The target is a DUF4189 domain-containing protein from Pseudomonadota.

Target sequence: MRESRYGAVAVYFTNGLWDSRKMFASVHGINSVQRARQMALQACNRKSGRTCKIYFDYGNQCASVVMGQSSQGLEGFPGLSTQRGQAALDAMQKCLAANAKGCEFVMQEECSLPIY

Starting antibody Fv, with VH and VL each numbered sequentially: VH: QVQLVQSGAEVKKPGSSVKVSCKASGGTLNNHIISWVRQAPGQGLEWMGWIYEVLDKTNYAQKFQGRVIITADESSNTAYMELNSLKSEDTAVYYCAKDLDMTIRINGPGFDGSLGIWGQGTMVTVSS VL: DIVLTQTPLSLPVSLGDQASISCRSSQSLLDSDGKNRFHWYLQKPGQSPKLLIYKVSNRASGVPDRFSGSGSGTDFTLKISRVEAEDLGVYFCSQADQGGVITFGAGTKLELK

Predicted structure:
């Protein structure tokens, strides 16, 4: 039987992001979207020392996030795909297409694909 | 696929307030911006404001500044719009709508303004 | 606020006709990234609006290819190559400025002659 898997990404933003590795947390491969959200928030709260919020959750997909500095300010570019490797490529391509500078992964690709 | 389900129709008296809810269901929330748009009978669409949940930011149309309060409750997956000091000209259908863009912009809204998913609408009638 | 002026306000057609709806903005919508935050919606009677075209020319999911959008800056056009009965209703253009303010055109009613 196909079993769904979920992930979630939690963040804390202020005016300016001084250390994205402390202000992002993600979980993947969780069998409940609600539990994935709770775990991501808990991890983000521990890392940041702050009260984080859910950026997004996802199911049966891979996810990645790239951050870069564009003319519109500091921007985060999520990538989502059912194909391994493609979420990271999509996230980076979005950042580069925005003519953003310093595009770098703040969330390496993680997959929450179904289990058969 | 995410669906937006709004609270039921309301009949209100002038001078009172209304609070309309908009709950995401049928999936997970992947978009963090909820806009509120109203439509008076036989009229066009009028944007009221939005909430950018992940950054705890709101933006209100100038016409409604001071009368509208838009909030969200992340735990219940629900957004709210409260309109105060109601007048007969506030009689309208009120819609919530979700942006398709997931880009985060720290110093501004992270959306292109495309409203890809709409609630079913909530009729609010203001009469004495 | 940016004003969007739609023409015509009413467009009577026969099924199978081509239809063209214009939307003009009071100022250029071209942002610093060379993009236009300009969109089209269709509202059928008794229904919520539905997104048809986003960012000028991109069809939303499930929108037939007989719909196309074009334009840049101040002048935008929605075209329907062959009108079908399901296309009848009111079409709205919209924009979002860089401050996040959204405005709509007054609407164009596509109706049978």
């Amino acid at each position: 039987m196909r079993e769904s898997r979920y992930g979630a990404v939690a963040v804390y933003f202020t005016n300016g992001l001084w250390d994205s590795r402390k202000m992002f947390a993600s979980v993947h491969g969780i069998n409940s979207v609600q539990r994935a959200r709770q775990m991501a928030l808990q991890a983000c709260n521990r890392k940041s020392g702050r009260t984080c919020k859910i950026y997004f959750d996802y199911g049966n997909q891979c996810a990645s996030v790239v951050m870069g500095q564009s003319s519109q300010g500091l921007e985060g570019f999520p990538g989502l795909s059912t194909q391994r490797g493609q979420a990271a490529l999509d996230a980076m391509q979005k950042c580069l297409a925005a003519n953003a500078k310093g595009c770098e992964f703040v969330m390496q690709e993680e997959c929450s694909l179904p289990i058969y | 696929q995410v669906q937006l389900v709004q609270s039921g129709a309301e009949v209100k008296k002038p001078g009172s307030s209304v609070k309309v809810s908009c709950k995401a269901s049928g999936g997970t929330l992947n978009n963090h911006i909820i806009s509120w748009v109203r439509q008076a009978p036989g009229q066009g669409l009028e944007w009221m404001g939005w909430i950018y949940e992940v950054l705890d930011k709101t933006n209100y149309a100038q016409k409604f500044q001071g009368r509208v309060i838009i909030t969200a409750d992340e735990s219940s997956n629900t957004a709210y719009m409260e309109l105060n000091s109601l007048k007969s000209e506030d009689t309208a259908v009120y819609y919530c709508a979700k942006d398709l863009d997931m880009t985060i912009r720290i110093n501004g809204p992270g959306f292109d303004g495309s409203l890809g998913i709409w609630g079913q609408g909530t009729m609010v009638t203001v009469s004495s | 606020d940016i004003v969007l002026t739609q023409t015509p306000l009413s467009l009577p057609v026969s099924l199978g006709d081509q239809a063209s709806i214009s939307c003009r903005s009071s100022q250029s919508l071209l942002d610093s990234d060379g993009k236009n935050r300009f969109h089209w919606y269709l509202q059928k009677p008794g229904q919520s609006p539905k997104l048809l075209i986003y960012k000028v020319s991109n069809r939303a999911s499930g929108v037939p290819d007989r719909f196309s959008g074009s334009g840049s800056g101040t002048d935008f056009t929605l075209k329907i190559s062959r009108v079908e009965a399901e296309d009848l209703g009111v079409y709205f253009c919209s924009q979002a400025d860089q401050g996040g303010v959204i405005t709509f055109g007054a609407g164009t009613k596509l109706e049978l002659k």

All structures and binding outcomes here are computed predictions, not measurements.

The first variant carries VH M102R, in CDR-H3. VH Met102 packs against the target's Phe56, Pro78 and Leu80, and its backbone hydrogen-bonds to target Tyr55. This binder is predicted to bind more weakly than the baseline, which for now is the starting design. No reliable pose emerges, but a charged side chain plausibly suits this nonpolar patch poorly.

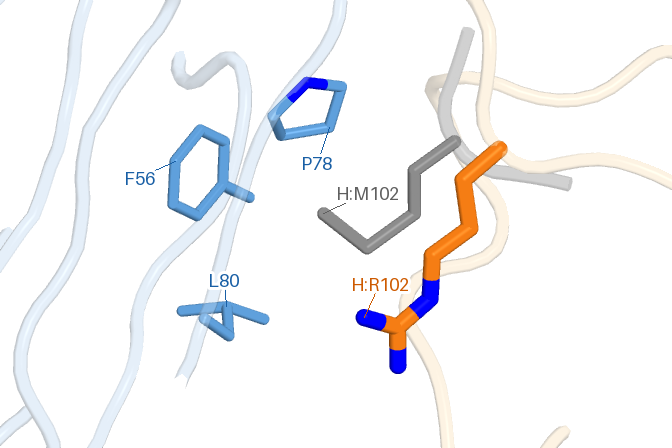
VH M102R, with the old side chain in gray, the new one in orange, and target Phe56, Pro78 and Leu80 in blue. In every panel, a dashed line is a polar contact in that particular model; only those that persist from model to model count as bonds in the text.

Next is VH I106V. VH Ile106 rests on target Phe13 and Leu74 and shares a backbone hydrogen bond with the latter. The predicted effect on binding is about neutral, so the baseline stays. Valine keeps all of these contacts, suggesting that isoleucine's extra carbon contributes little.

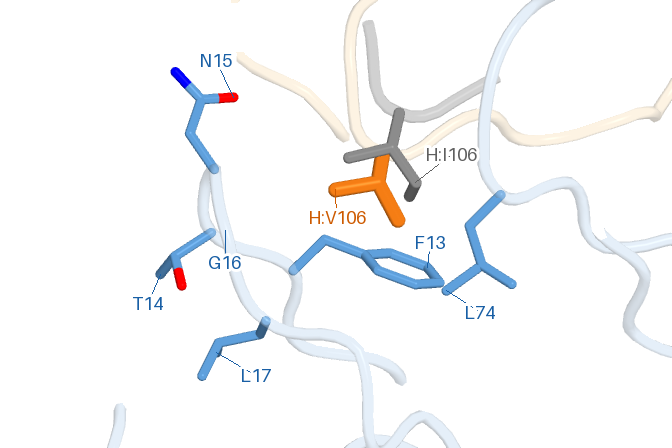
VH I106V near target Phe13 and Leu74.

VH M102V returns to the methionine that lies against target Phe56, Pro78 and Leu80. In the modelling, this substitution appears to compromise binding severely, and no trustworthy pose is found. Being nonpolar is evidently not enough: short, branched valine probably lacks methionine's reach and flexibility.

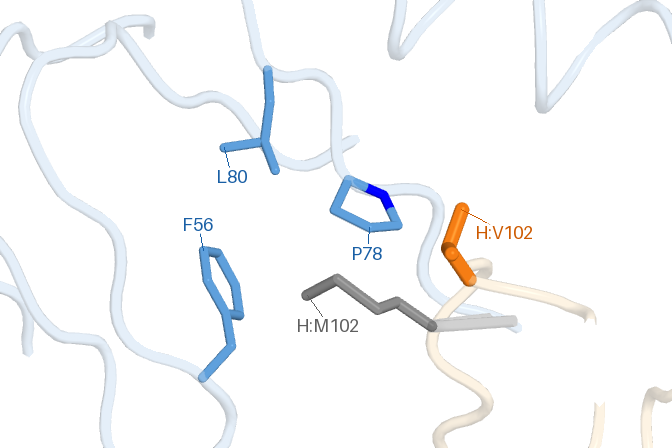
VH M102V near target Phe56, Pro78 and Leu80.

VH T28S and VH R105N come together. VH Thr28, in CDR-H1, touches target Asp57, while VH Arg105 lies against target Gln72 and Glu75 and forms a salt bridge with the glutamate. As a result of the pair, predicted affinity decreases sharply. The complex cannot be placed with confidence. Losing the long, positive side chain is a plausible cause, though the two substitutions cannot be separated.

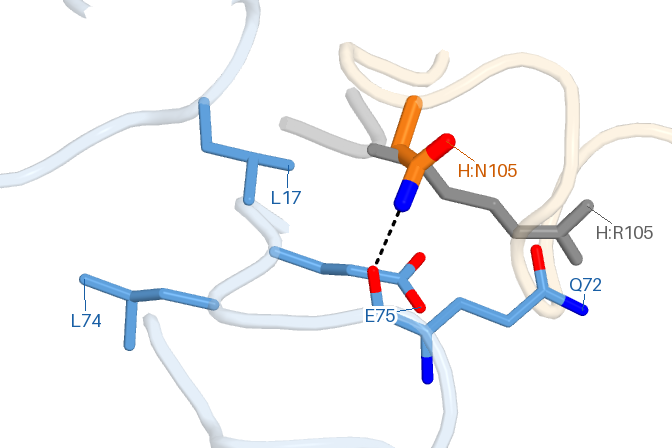
VH R105N near target Gln72, Leu74 and Glu75.

Another variant combines VH N30R and VH T103M. VH Asn30 only grazes target Phe56 and Asp57, whereas VH Thr103 sits against target Glu75 and Phe77. For this variant, binding is expected to deteriorate greatly. There is no dependable pose to inspect. Both new side chains are longer, and either might crowd the interface.

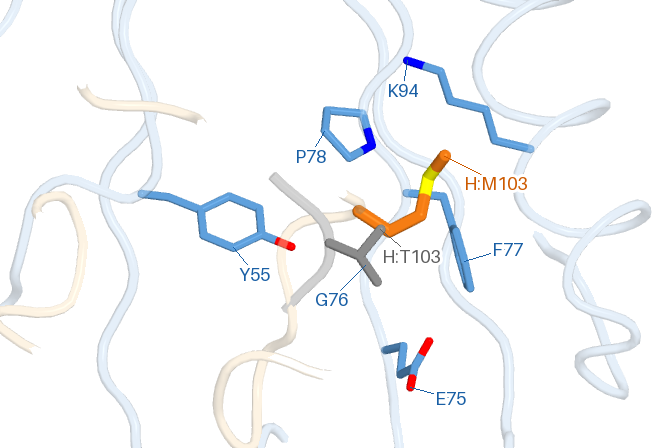
VH T103M near target Glu75, Gly76 and Phe77.

VH N31S, VH V54L and VH I104F span the three heavy-chain loops. VH Asn31 has no lasting contact, and VH Val54 just brushes target Val11 and residues 53 to 55. VH Ile104 packs on target Phe13 and Tyr55 and pairs its backbone with target Gly76. The computed call on this trio is favorable, and it becomes the baseline.

VH Ser31 now meets target Tyr55, and VH Leu54 reaches target Phe13 and Tyr55. VH Phe104 keeps the earlier contacts and adds packing on target Phe24, Met67 and Gly76. Larger nonpolar side chains probably fill this aromatic-rich surface better, although no single substitution can take the credit.

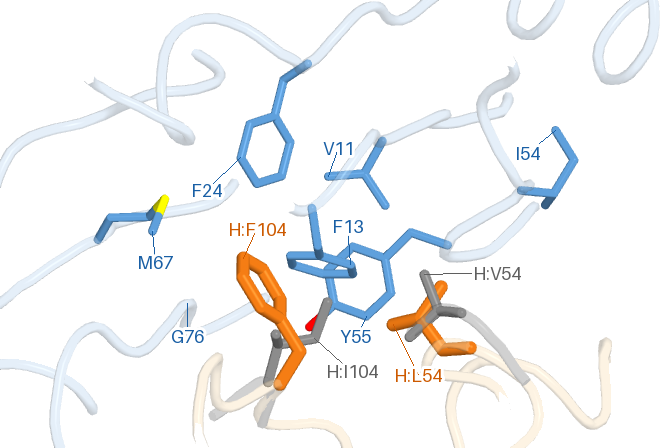
VH I104F and V54L among target Val11, Phe13, Phe24, Tyr55, Met67 and Gly76.

VH T103M appears again, now with VH G110S and VL D33E. VH Thr103 contacts target Glu75 and Phe77, VH Gly110 makes no consistent contact, and VL Asp33 skims target Ser71 and Gln72. This binder is predicted to bind more weakly than the baseline.

VL Glu33 gains a hydrogen bond to target Ser71, VH Ser31 gains one to target Tyr55, and VH Ser110 grazes target Glu75. However, VH Met103 keeps only the Phe77 contact, and VH Met102 loses its bond to target Tyr55. The bulkier residue may disturb the loop, at a cost the added bonds do not repay.

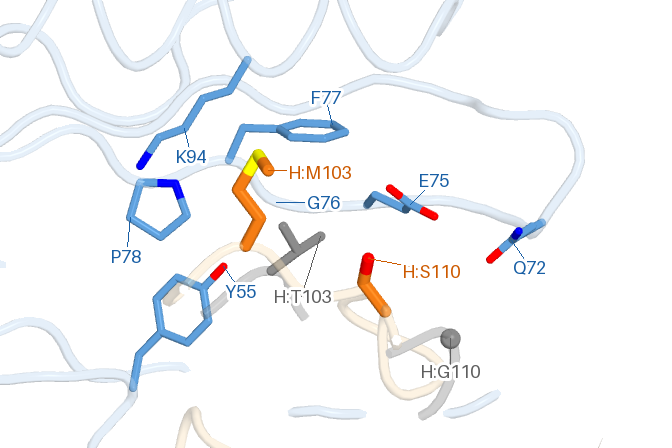
VH T103M and G110S near target Gln72, Glu75 and Phe77.

VH I106P replaces the isoleucine that packs on target Phe13 and Leu74 and bonds to the Leu74 backbone. The predicted effect is favorable, and proline joins the baseline. It keeps both packing contacts but, having no amide hydrogen, gives up the bond. Elsewhere, VH Ser31 bonds to the target's Tyr55 backbone and VH Leu54 meets target Lys53. Proline's ring may hold the loop in a useful shape, which would outweigh one lost hydrogen bond.

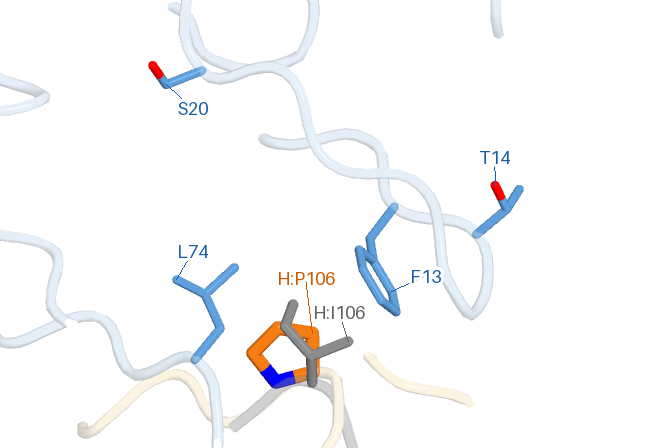
VH I106P near target Phe13 and Leu74.

VH R105Y, VH P109I and VL K35S are tested together. VH Arg105 holds the salt bridge to target Glu75, VH Pro109 lightly touches target Gln72, and VL Lys35 has no regular partner. In the modelling, the set appears to compromise binding badly, leaving no credible pose. Removing the charge that faces the glutamate could be responsible, as could loosening the loop by removing a proline.

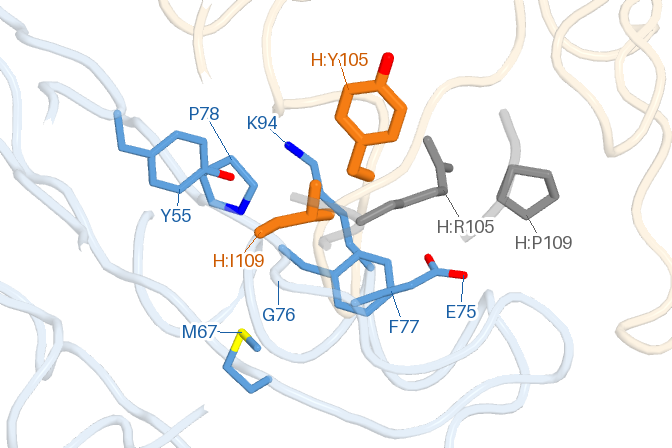
VH P109I and R105Y, overlaid on the earlier design's pose, near target Glu75, Gly76 and Phe77.

The next substitutions are VH M102L, VH P106L and VL Q98L. VH Met102 covers target Phe56, Pro78 and Leu80, VH Pro106 lies on target Phe13 and Leu74, and VL Gln98 brushes target Gln72. With these changes, predicted affinity decreases.

VH Leu102 keeps its backbone bond to target Tyr55 but packs only on target Pro78. VH Leu106 restores the bond to target Leu74 and adds target Trp18, while VL Leu98 makes no stable contact. Thinner packing at 102 and the loss of proline's rigidity are both reasonable explanations.

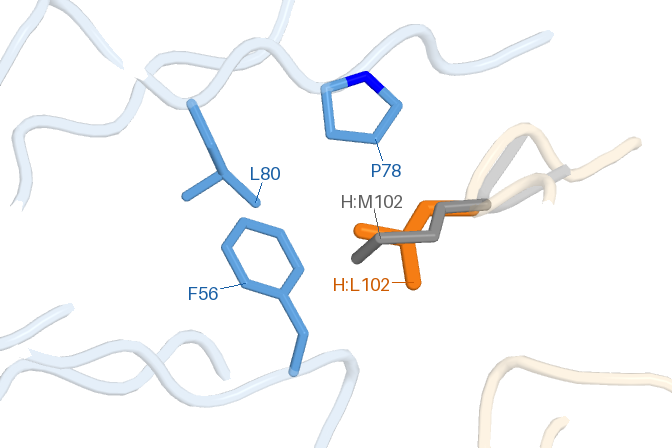
VH M102L near target Phe56, Pro78 and Leu80.

VH T103V swaps a hydroxyl for a methyl in the residue lying against target Glu75 and Phe77. For this variant, binding is expected to deteriorate markedly. Valine keeps both contacts. VH Pro106 gains target Trp18 and Met67, while VH Leu54 loses target Lys53 and VH Met102 loses target Leu80. These small shifts do not explain so large a drop. Since the two side chains are nearly the same shape, threonine's polarity may be what matters.

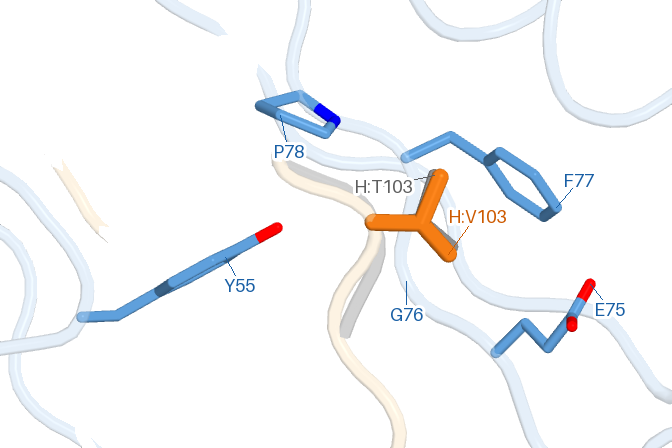
VH T103V near target Glu75, Gly76 and Phe77.

VH R105K exchanges one positive residue for another at the salt bridge to target Glu75. The computed call is unfavorable. Lysine still lies against the glutamate but does not form the bridge, and VH Ser31 loses its bond to target Tyr55. Charge alone seems insufficient; arginine's longer reach and broad guanidinium group probably suit this carboxylate better.

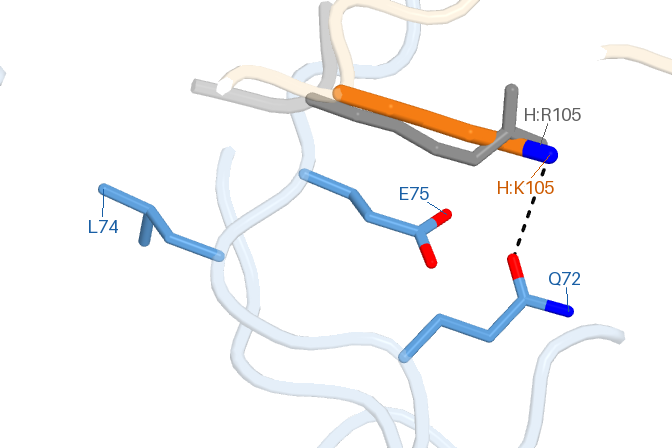
VH R105K near target Gln72, Leu74 and Glu75.

VH R105L and VH P106A alter two neighbors: the arginine paired with target Glu75 and the proline resting on target Phe13 and Leu74. This binder is predicted to bind far more weakly than the baseline.

VH Leu105 packs on target Gln72 and Glu75 without a salt bridge, and VH Ala106 keeps the packing and regains the backbone bond to target Leu74. The pose shifts, with VH His32 replacing VH Ser31 at target Tyr55 and VH Glu74 losing its salt bridge to target Arg37. Giving up charge and rigidity together may leave the loop poorly anchored.

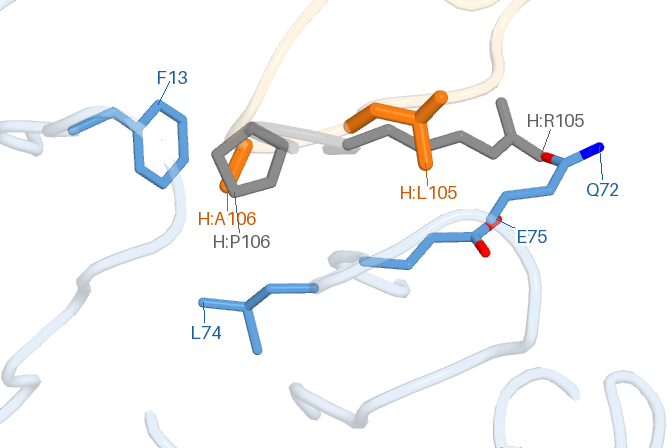
VH R105L and P106A near target Phe13, Gln72, Leu74 and Glu75.

VH F104Y, VH R105K and VL S32Q form the next variant. In the current baseline, VH Phe104 nestles among target Phe13, Trp18, Tyr55, Met67 and Gly76, VH Arg105 pairs with target Glu75, and VL Ser32 skims target Ser71 and Gln72. The predicted effect is strongly unfavorable.

VH Tyr104 keeps its backbone bonds but loses target Trp18 and Met67. VH Lys105 bonds to target Gln72 instead of bridging to Glu75, and VL Gln32 has no steady partner. The drop exceeds that of R105K alone, so the other substitutions probably add harm, perhaps by pushing a hydroxyl into a nonpolar pocket.

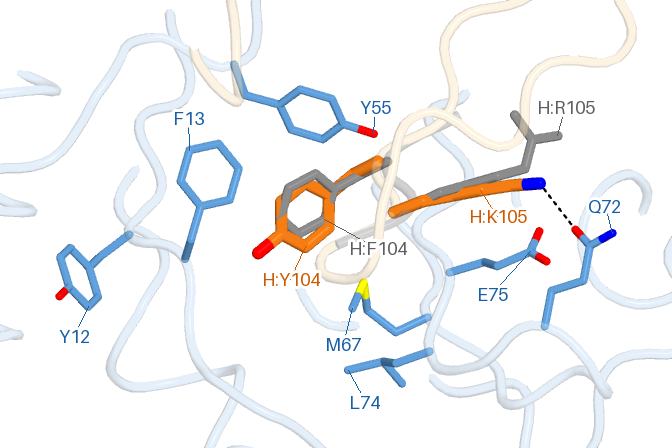
VH F104Y and R105K near target Phe13, Tyr55, Met67, Gln72 and Glu75.

VH M102W comes with VH P109L and VL R37Y. Of the old residues, only VH Met102 is firmly engaged, on target Phe56, Pro78 and Leu80; VH Pro109 grazes target Gln72, and VL Arg37 makes no lasting contact. In the modelling, the combination appears to compromise binding heavily, and no convincing pose results. Tryptophan may be too bulky here, though the other substitutions could also distort the binding loops.

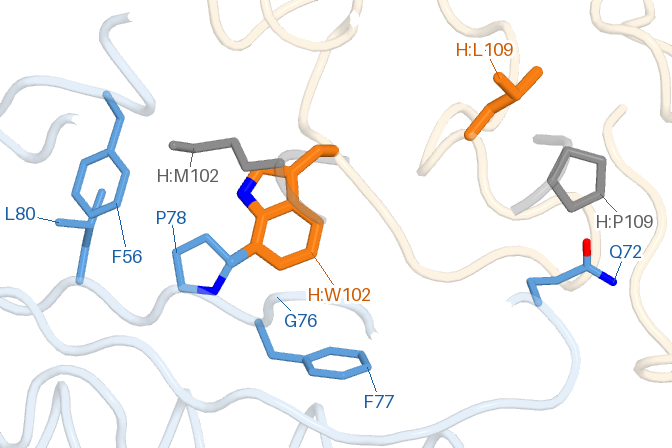
VH M102W and P109L near target Phe56, Gln72, Pro78 and Leu80.

VH S31G and VH D56S change CDR-H1 and CDR-H2. VH Ser31 packs on target Tyr55 and Phe56 and bonds to the Tyr55 backbone, while VH Asp56 forms a salt bridge with target Lys53. As a result of the pair, predicted affinity increases, and both substitutions are kept.

VH Gly31 makes a backbone-to-backbone bond with target Tyr55, and VH Thr28 and VH Asn30 gain hydrogen bonds to target Asp57 and Ile54. VH Ser56 only brushes target Lys53. That salt bridge is gone, as are VH Glu74's bridge to target Arg37 and VH Met102's contact with target Leu80. Glycine may let CDR-H1 settle closer to the target strand, but neither substitution is tested alone.

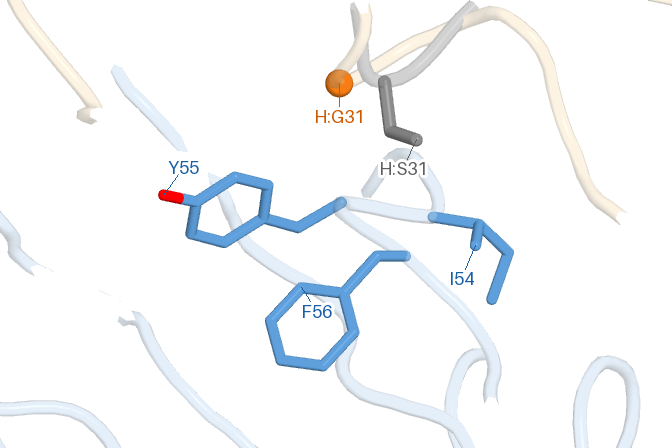
VH S31G near target Ile54, Tyr55 and Phe56.

This variant is the best overall. Relative to the start it carries VH N31G, V54L, D56S, I104F and I106P, and it is predicted to bind far better, with moderate confidence in the modelled interface.

Final sequence: VH: QVQLVQSGAEVKKPGSSVKVSCKASGGTLNGHIISWVRQAPGQGLEWMGWIYELLSKTNYAQKFQGRVIITADESSNTAYMELNSLKSEDTAVYYCAKDLDMTFRPNGPGFDGSLGIWGQGTMVTVSS VL: DIVLTQTPLSLPVSLGDQASISCRSSQSLLDSDGKNRFHWYLQKPGQSPKLLIYKVSNRASGVPDRFSGSGSGTDFTLKISRVEAEDLGVYFCSQADQGGVITFGAGTKLELK

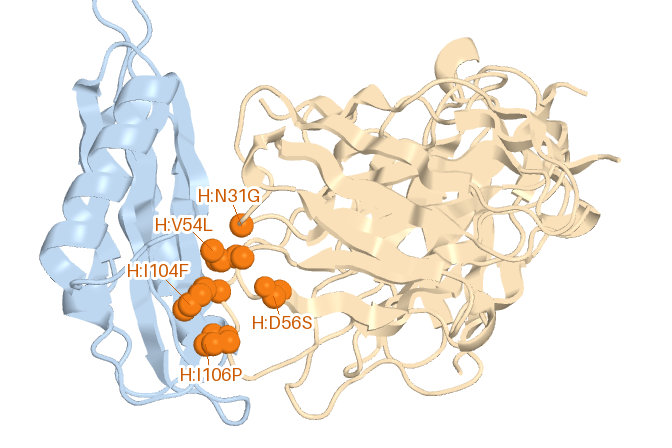
The final complex, with the target in pale blue, the binder in pale orange, and side chains that differ from the start as orange spheres.

The predictions favor a binder that combines nonpolar packing with hydrogen bonds to the target's strands, led by VH residues 102 to 107. They favor phenylalanine at VH 104, among target Val11, Phe13, Trp18, Tyr55 and Met67, with a backbone bond to Gly76. Around it they prefer flexible methionine at VH 102 against target Phe56, small polar threonine at VH 103 by target Glu75 and Phe77, and rigid proline at VH 106 on target Phe13 and Leu74. Arginine is preferred at VH 105 beside target Glu75, although the final model shows packing there without a salt bridge.

Outside that loop, the favored design has glycine at VH 31, with CDR-H1 bonding along target residues 54 to 57, and leucines at VH 54 and 55 covering target Val11, Tyr55 and Phe13. The salt bridges to target Lys53 and Arg37 appear dispensable. The predictions argue against charged or short, branched residues at VH 102, valine at VH 103, and replacing VH Arg105, even with lysine. Leucine or tryptophan at VH 102, methionine at VH 103 and tyrosine at VH 104 also look unpromising, though each is seen only alongside other substitutions.